A phenylalanine on a helix of the target, a DUF1699 family protein from Methanomicrobia, marks a hydrophobic site with a polar rim. The binder is a 64-residue helical miniprotein.

Target sequence: MRIRVVSTKSEIERLNRDEMFVHLAFRASNADIFRLLQRCPQLKAIQVPASYYRTLSQAGKMFLQIHGVTLIEGDVWGHRKDLSEYLIIEEQDLRRISELLSSGMSPEDIAESLCDDMKVSPGLVRFIGETRRS

Starting binder: MSYTKAQKEKLLAMIKAHELFVKEEGIPFTFETLMQSIREGGFIDLLNNFTEEEIRELFEEYKQ

The predicted pose of the binder on its target:
Amino acid sequence: MRIRVVSTKSEIERLNRDEMFVHLAFRASNADIFRLLQRCPQLKAIQVPASYYRTLSQAGKMFLQIHGVTLIEGDVWGHRKDLSEYLIIEEQDLRRISELLSSGMSPEDIAESLCDDMKVSPGLVRFIGETRRS
Amino acid sequence: MSYTKAQKEKLLAMIKAHELFVKEEGIPFTFETLMQSIREGGFIDLLNNFTEEEIRELFEEYKQ
Repeated sequence: MRIRVVSTKSEIERLNRDEMFVHLAFRASNADIFRLLQRCPQLKAIQVPASYYRTLSQAGKMFLQIHGVTLIEGDVWGHRKDLSEYLIIEEQDLRRISELLSSGMSPEDIAESLCDDMKVSPGLVRFIGETRRS
Repeated sequence: MSYTKAQKEKLLAMIKAHELFVKEEGIPFTFETLMQSIREGGFIDLLNNFTEEEIRELFEEYKQ
């Protein structure tokens, strides 16, 4: 599973139309969110830092909801954008989530147990668990 | 005209989202700007479920 890390609004115009998962490493305006939805029609989720998550306008949230895009609160750390535009969640980590789901573990509990090992936010782990449970 | 209650609720939510958006951007809240937001924002499923006349009628109803 790969997540496109977007550091500036000018990058939105260069995104692949196939992008399904995006992390916004900046405070995007409502116009930026609108442009992102236009550029990436296959988008399933965006992750935004906690400070932006708390201040995202009602219009932005409604556009995401209407488009069927899940909003995730979380940060990316340890990611080297100079090495890759993507944060990669390895297949073995995805299988581990699936195994814990099969054992009866909730997505929330899975997130608490795995997020440090995967170097991803608890919100993103919960999203993956919820998506793979259905 | 033939749309479900759920389809109507989704369109009304889009009209409200557009109203909030144009207030923040300083853009007129009109049927024309609503249709531009739907087309440019990639909300094509809304256009598949409604005629333009139906959208206009619901837009005018919302404004009341």

Every structure and outcome here is computed, with no measured affinity behind it.

That phenylalanine is the target's Phe63. Binder helix 1 lies across it and its neighbours Met62 and Ile66, helix 2 meets the target's Phe34, and the following loop reaches its His67. Each step makes two swaps in the running best, initially the starting binder, and they carry forward only if the prediction improves.

## Step 1

The binder's Ala17 rests against target Met62 and Phe63, while its Gly41, in helix 2, grazes Phe34, Leu37, Gln38 and His67. What comes of threonine in place of Ala17 and glutamate in place of Gly41?

Result: The pair is computed to be strongly unfavorable, and no reliable complex emerges. Either position may lack room for a larger residue.

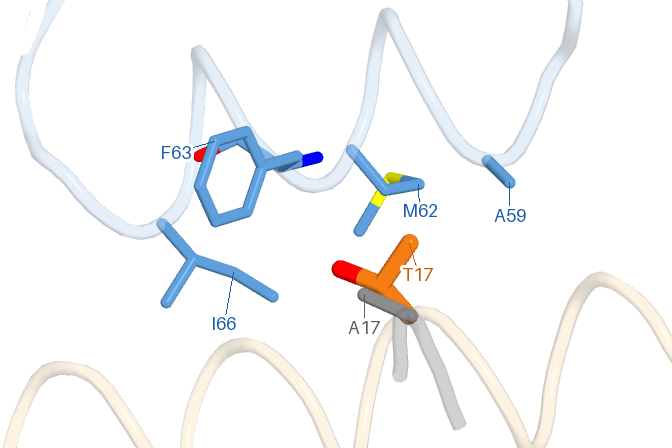
Threonine in place of Ala17 near target Met62 and Phe63, with the old side chain gray, the new one orange and target residues blue. The close-ups each come from a single predicted structure, whose polar contacts are dashed; the discussion ignores those that don't recur across predictions.

## Step 2

Binder Phe21 touches target Asn30, Ala31 and Phe63, and the loop's Gly42 brushes target His67. How do tryptophan in place of Phe21 and threonine in place of Gly42 fare?

Result: The modelled interaction gets much weaker, leaving the binder's placement uncertain. Tryptophan may be too bulky, or the loop may need glycine's flexibility.

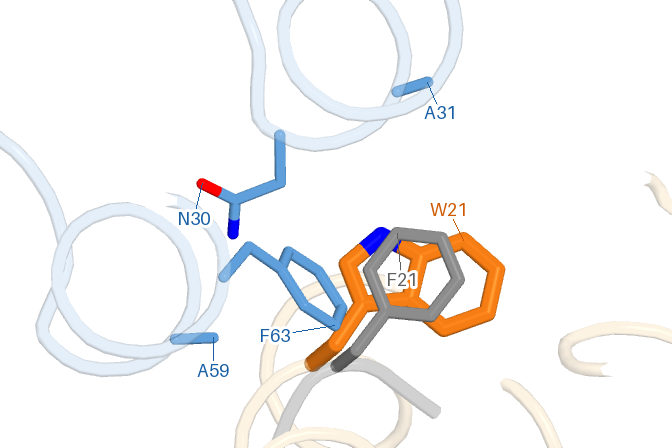
Tryptophan in place of Phe21, beside target Asn30, Ala31 and Phe63.

## Step 3

Binder Glu24 hydrogen-bonds to target Asn30, and the loop's Phe43 lies against target Phe63, Ile66 and His67. What about valine in place of Glu24 and tyrosine in place of Phe43?

Result: The predicted effect is sharply negative, with no dependable structure. Valine cannot keep the hydrogen bond, and tyrosine may bury a polar hydroxyl.

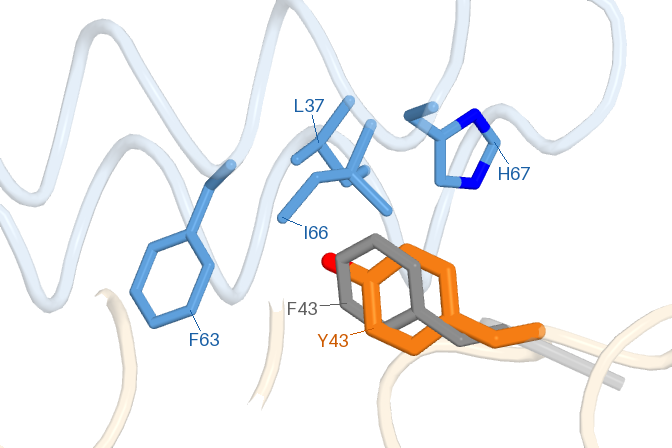
Tyrosine in place of Phe43, overlaid on the earlier pose near target Phe63, Ile66 and His67.

## Step 4

Binder Phe21 contacts target Asn30, Ala31 and Phe63, whereas Asp45, in helix 3, has no lasting partner. What follows from tyrosine in place of Phe21 and alanine in place of Asp45?

Result: Predicted affinity is essentially unchanged, so neither swap stays. Tyr21 keeps the same contacts and Ala45 makes none, suggesting the hydroxyl is tolerated.

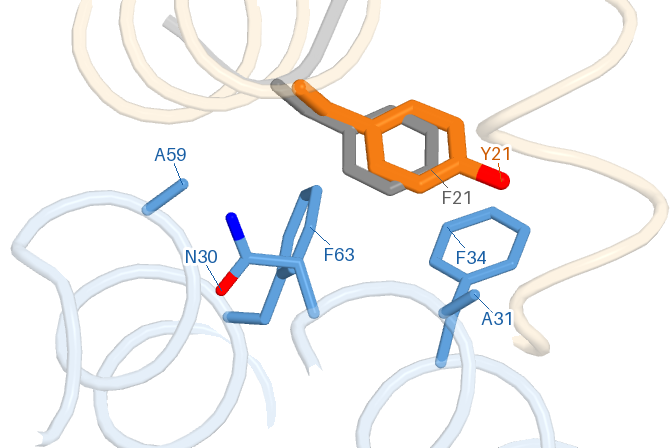
Tyrosine in place of Phe21, beside target Asn30, Ala31 and Phe63.

## Step 5

Binder Lys16 leans on target Met62, and Phe21 on target Asn30, Ala31 and Phe63. What happens with methionine in place of Lys16 and lysine in place of Phe21?

Result: This design is predicted to bind far more weakly and cannot be placed reliably. A charge replacing the ring beside target Phe63 is a plausible cause.

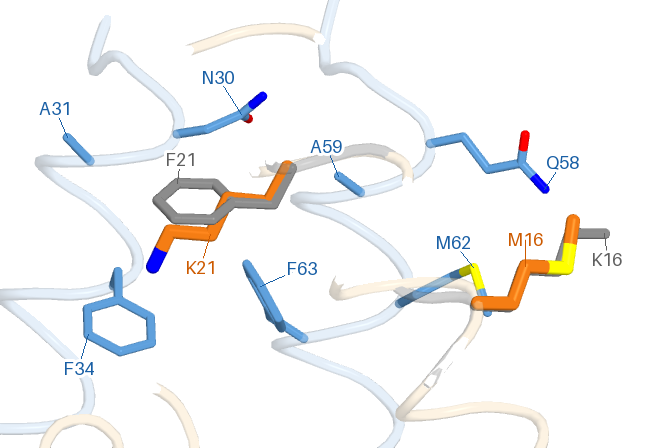
Lysine in place of Phe21 and methionine in place of Lys16, overlaid on the earlier pose near target Met62 and Phe63.

## Step 6

Binder Val22 has no steady target contact, unlike Phe21 with its partners Asn30, Ala31 and Phe63. What do tyrosine in place of Phe21 and alanine in place of Val22 do?

Result: They are expected to enhance affinity greatly, and both enter the running best. Tyr21 touches target Asn30, Phe34 and Phe63. Binder Glu24 gains hydrogen bonds to target Ser57 and the Ala59 backbone, and binder Glu25 gains one to Asn30, while Glu40 loses its backbone bond to target Gln38. Ala22 makes no contact, but since tyrosine brings no gain in step 4, alanine may help helix 1 settle differently.

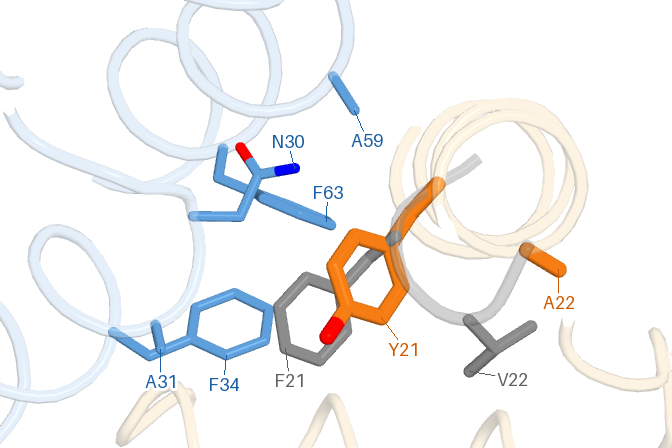
Tyrosine in place of Phe21 and alanine in place of Val22, with target Asn30, Phe34 and Phe63.

## Step 7

Binder Ala17 sits against target Met62 and Phe63, and Gly41's backbone now hydrogen-bonds to target His67. How do valine in place of Ala17 and glutamate in place of Gly41 compare?

Result: The modelled interaction gets far weaker. Val17 keeps both partners, but Glu41 loses the His67 bond. Binder Lys10, Tyr21 and Glu25 also lose interactions, despite gains at Glu24 and Phe43. Added bulk probably shifts the binder.

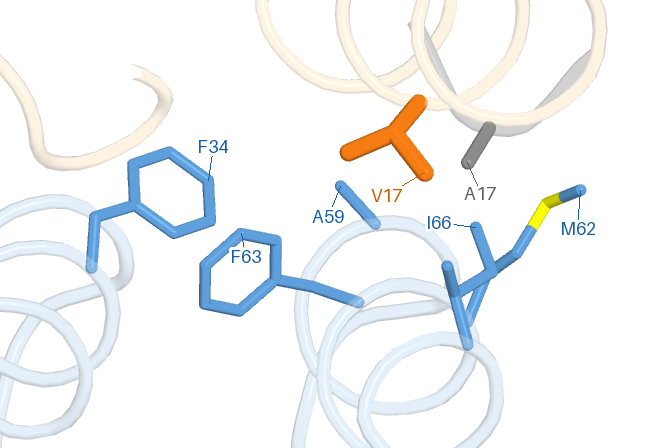
Valine in place of Ala17, facing target Met62 and Phe63.

## Step 8

Binder Lys10 touches target Ile66 and hydrogen-bonds to its backbone, while Tyr21 meets target Asn30, Phe34 and Phe63. What of alanine in place of Lys10 and tryptophan in place of Tyr21?

Result: The combination is computed to be highly unfavorable, without a credible pose. As in step 2, tryptophan may overfill its space, though losing lysine could also matter.

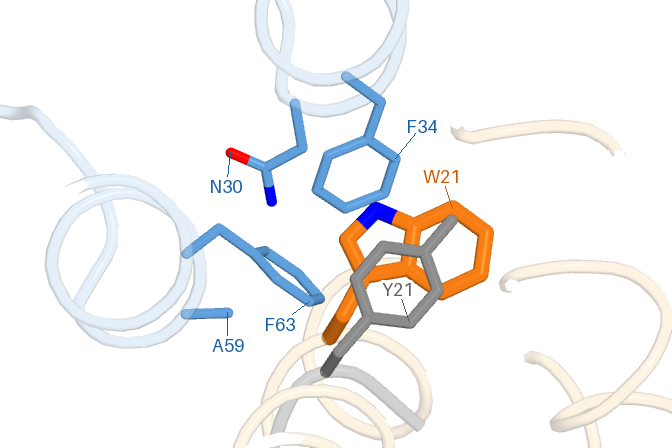
Tryptophan in place of Tyr21, among target Asn30, Phe34 and Phe63.

## Step 9

Binder Tyr21 spans target Asn30, Phe34 and Phe63, and Glu24 bonds to target Ser57 and the Ala59 backbone. What follows from serine in place of Tyr21 and aspartate in place of Glu24?

Result: These swaps are expected to reduce affinity severely, and the complex is poorly defined. Both shorter side chains may fail to reach their partners.

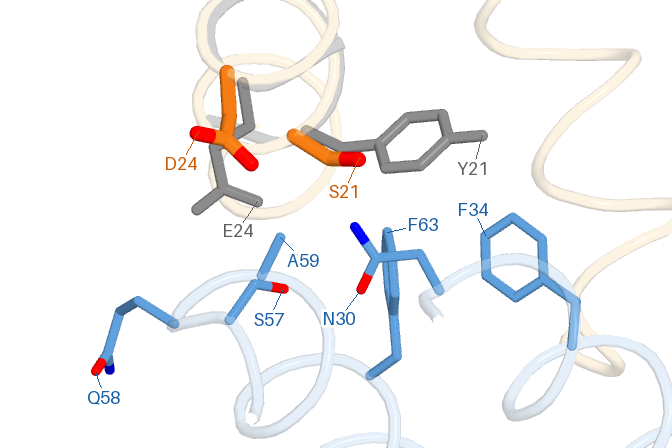
Serine in place of Tyr21 and aspartate in place of Glu24, overlaid on the earlier pose near target Ser57 and Phe63.

## Step 10

Binder His18 skims target Phe63, and Gly42 skims target Gln38 and His67. What happens with tyrosine in place of His18 and threonine in place of Gly42?

Result: Much weaker binding is predicted, with no settled pose. Such faint contacts do not explain it, though threonine may strain the loop.

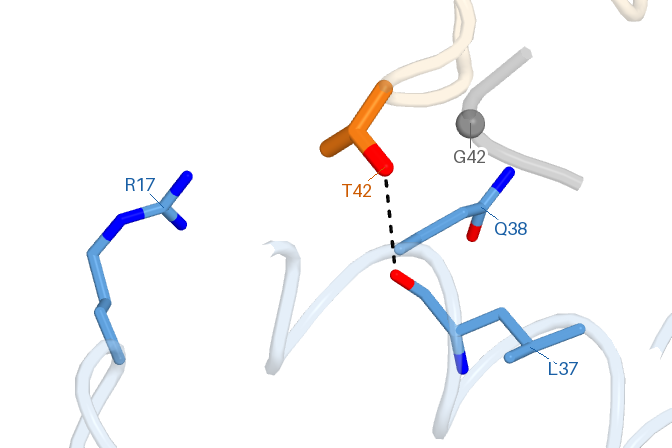
Threonine in place of Gly42, near target Arg17, Leu37 and Gln38.

## Step 11

Binder Leu20 rests on target Gln58, while Glu40 just reaches target Phe34 and Gln38. How do isoleucine in place of Leu20 and leucine in place of Glu40 fare?

Result: The design is predicted to bind more tightly and becomes the running best. Ile20 covers target Gln58, Ala59 and Met62, while Leu40 stays marginal. Binder Glu24 gains a bond to the Gln58 backbone, and binder Ser37 leaves Phe34. Isoleucine's broader contact may help, but neither swap is tested alone.

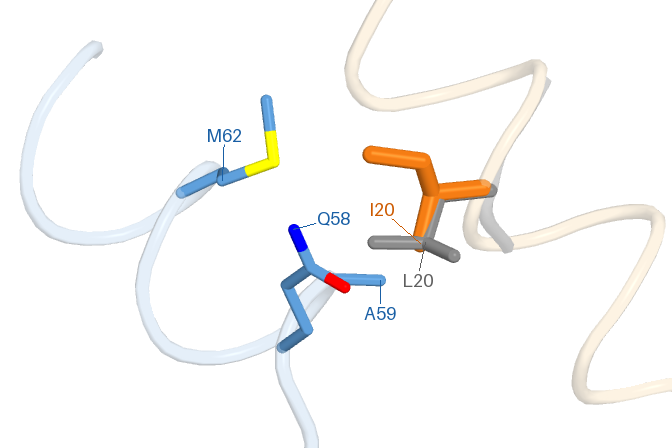
Isoleucine in place of Leu20, with target Gln58, Ala59 and Met62.

## Step 12

Binder Tyr21 contacts target Asn30, Phe34, Ala59 and Phe63, and Gly41's backbone bonds to target His67. What about leucine in place of Tyr21 and tyrosine in place of Gly41?

Result: The predicted effect is strongly negative. Leu21 retains only Ala59 and Phe63. Tyr41 keeps the bond and adds Phe34 and Phe63, but binder Lys10, Met14 and Glu24 lose interactions, suggesting a disturbed fit along helix 1.

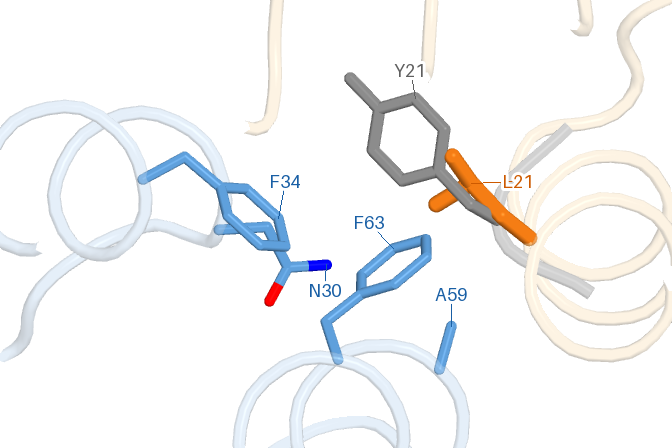
Leucine in place of Tyr21, near target Phe34, Ala59 and Phe63.

## Step 13

Neither Ile38 in binder helix 2 nor Phe59 in helix 4 steadily touches the target. What comes of methionine in place of Ile38 and leucine in place of Phe59?

Result: The pair is computed to be favorable and joins the running best. Neither new residue engages the target, so contacts offer no explanation, though the binder's internal packing may change.

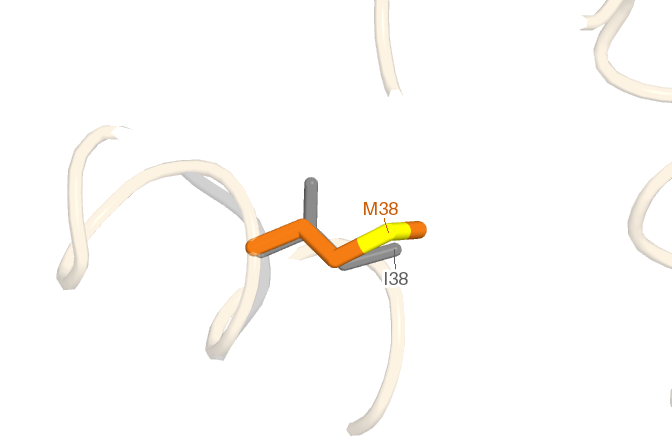
Methionine in place of Ile38, with no target residue near enough to draw.

## Step 14

Binder Glu24 hydrogen-bonds to target Asn30, Ser57 and the Gln58 and Ala59 backbone, and Leu40 now lies on target Phe34. What do histidine in place of Glu24 and tyrosine in place of Leu40 do?

Result: The modelled interaction weakens greatly, leaving no trustworthy structure. Histidine probably cannot reproduce the carboxylate's hydrogen bonds.

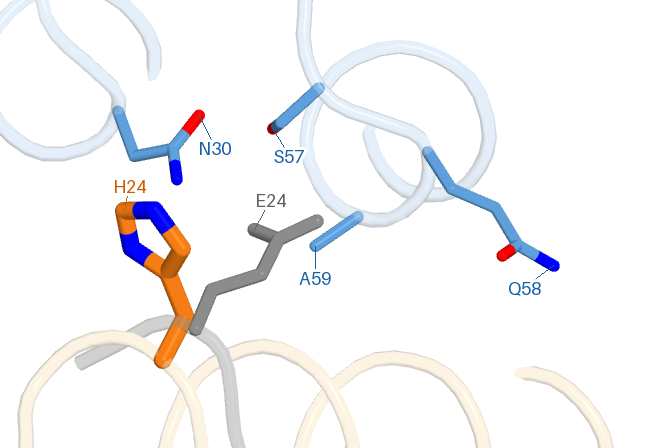
Histidine in place of Glu24, beside target Asn30, Ser57, Gln58 and Ala59.

## Step 15

Binder Ile20 covers target Gln58, Ala59 and Met62, and Glu25 bonds to target Asn30. How do valine in place of Ile20 and threonine in place of Glu25 compare?

Result: They are expected to reduce affinity sharply. Val20 keeps its partners, but binder Thr25 and Glu24 both lack bonds to Asn30, and Leu40 leaves target Phe34. The lost polar contacts seem the likelier cause.

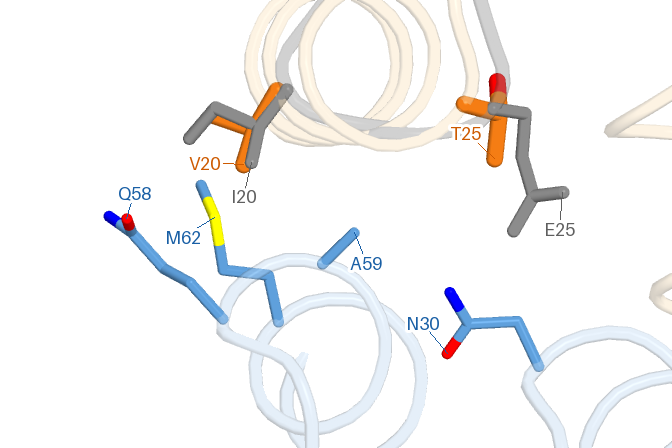
Valine in place of Ile20 and threonine in place of Glu25, with target Asn30, Gln58 and Met62.

## Step 16

Binder Arg39 grazes target Gln38, while Phe43 nestles against target Phe63, Ile66 and His67. What follows from serine in place of Arg39 and lysine in place of Phe43?

Result: The variant is predicted to bind much more weakly, with its placement unresolved. As step 3 also suggests, this patch may prefer a wholly nonpolar ring.

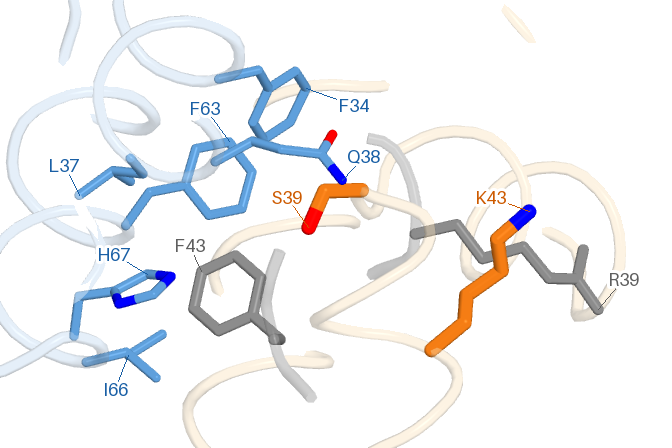
Serine in place of Arg39 and lysine in place of Phe43, overlaid on the earlier pose near target Gln38, Phe63 and His67.

## Step 17

Binder Ala17 still touches target Met62 and Phe63, and Gly41 bonds to target His67. How do threonine in place of Ala17 and glutamate in place of Gly41 fare in this background?

Result: As in step 1, the predicted effect is heavily negative, with no convincing complex. Crowding remains a likely reason.

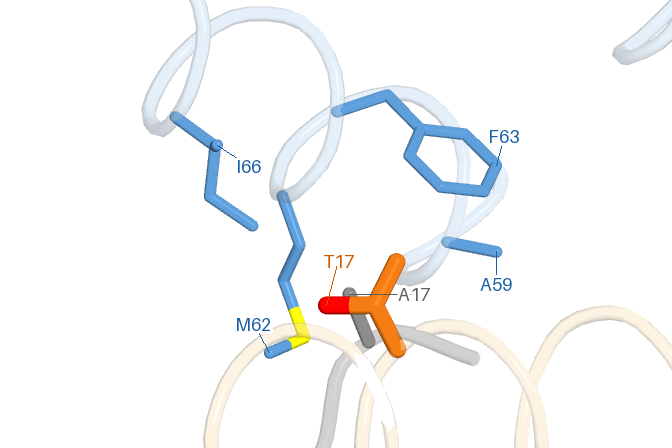
Threonine in place of Ala17, facing target Met62 and Phe63.

## Step 18

Binder Lys10 lies along target Ile66, and Leu40 against target Phe34. What happens with glutamate in place of Lys10 and proline in place of Leu40?

Result: The swaps are computed to be very unfavorable, and no clear pose emerges. Proline may distort helix 2, and the charge reversal could contribute.

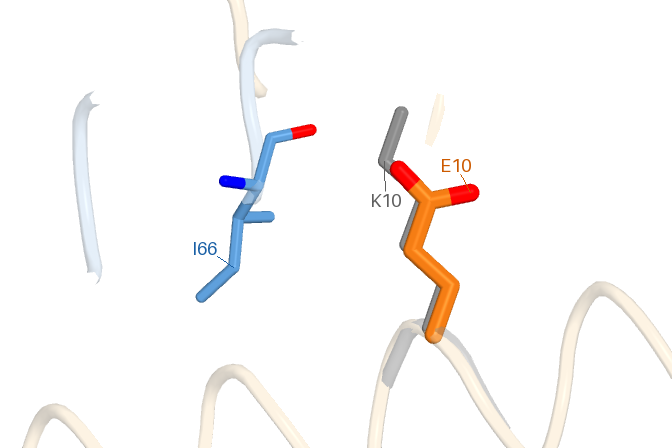
Glutamate in place of Lys10, overlaid on the earlier pose beside target Ile66.

## Step 19

Binder Glu24 bonds to target Asn30, Ser57, Gln58 and Ala59, and Gly41 to target His67. What of tyrosine in place of both Glu24 and Gly41?

Result: The modelled interaction gets much weaker, and the arrangement is uncertain. The rings plausibly break the polar network and crowd the interface.

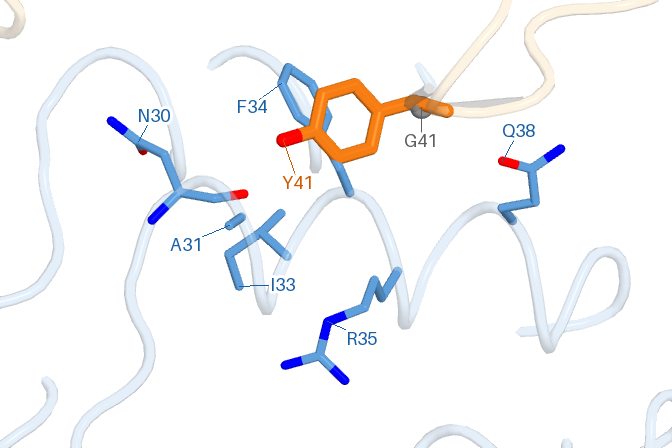
Tyrosine in place of Gly41, overlaid on the earlier pose near target Phe34, Arg35 and Gln38.

## What the predictions favor

The best design comes from step 13 and is predicted to bind far more tightly than the start. It carries Ile20, Tyr21, Ala22, Met38, Leu40 and Leu59.

Final binder: MSYTKAQKEKLLAMIKAHEIYAKEEGIPFTFETLMQSMRLGGFIDLLNNFTEEEIRELLEEYKQ

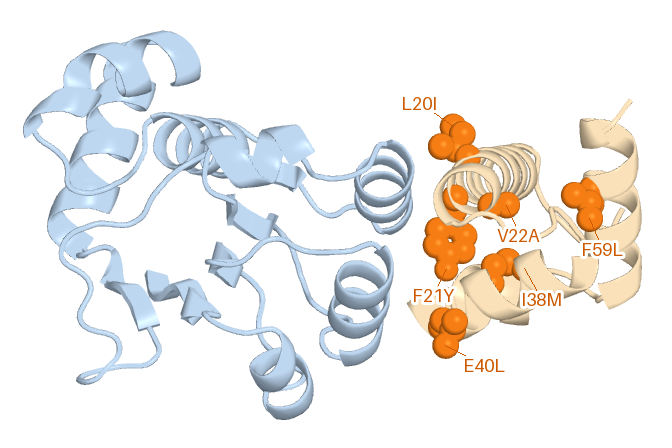
The final complex, with the target pale blue, the binder pale orange and side chains that differ from the start as orange spheres.

The predictions favor hydrophobic cover for the target's Phe34, Met62, Phe63 and Ile66. The binder supplies it through Met14, a small Ala17, aliphatic Ile20 and Leu40, and single aromatic rings at 21 and 43. At the rim, they favor binder glutamates at 24 and 25, both reaching target Asn30, with Glu24 also bonding to Ser57 and the adjacent backbone. The binder's glycines at 41 and 42, near target His67, appear worth keeping.

The predictions disfavor larger residues at binder positions 17, 41 and 42, tryptophan or a nonaromatic residue at 21, replacement of either rim glutamate, polar groups at 43 and proline in helix 2. Because every swap comes paired with another, each of these preferences remains an inference.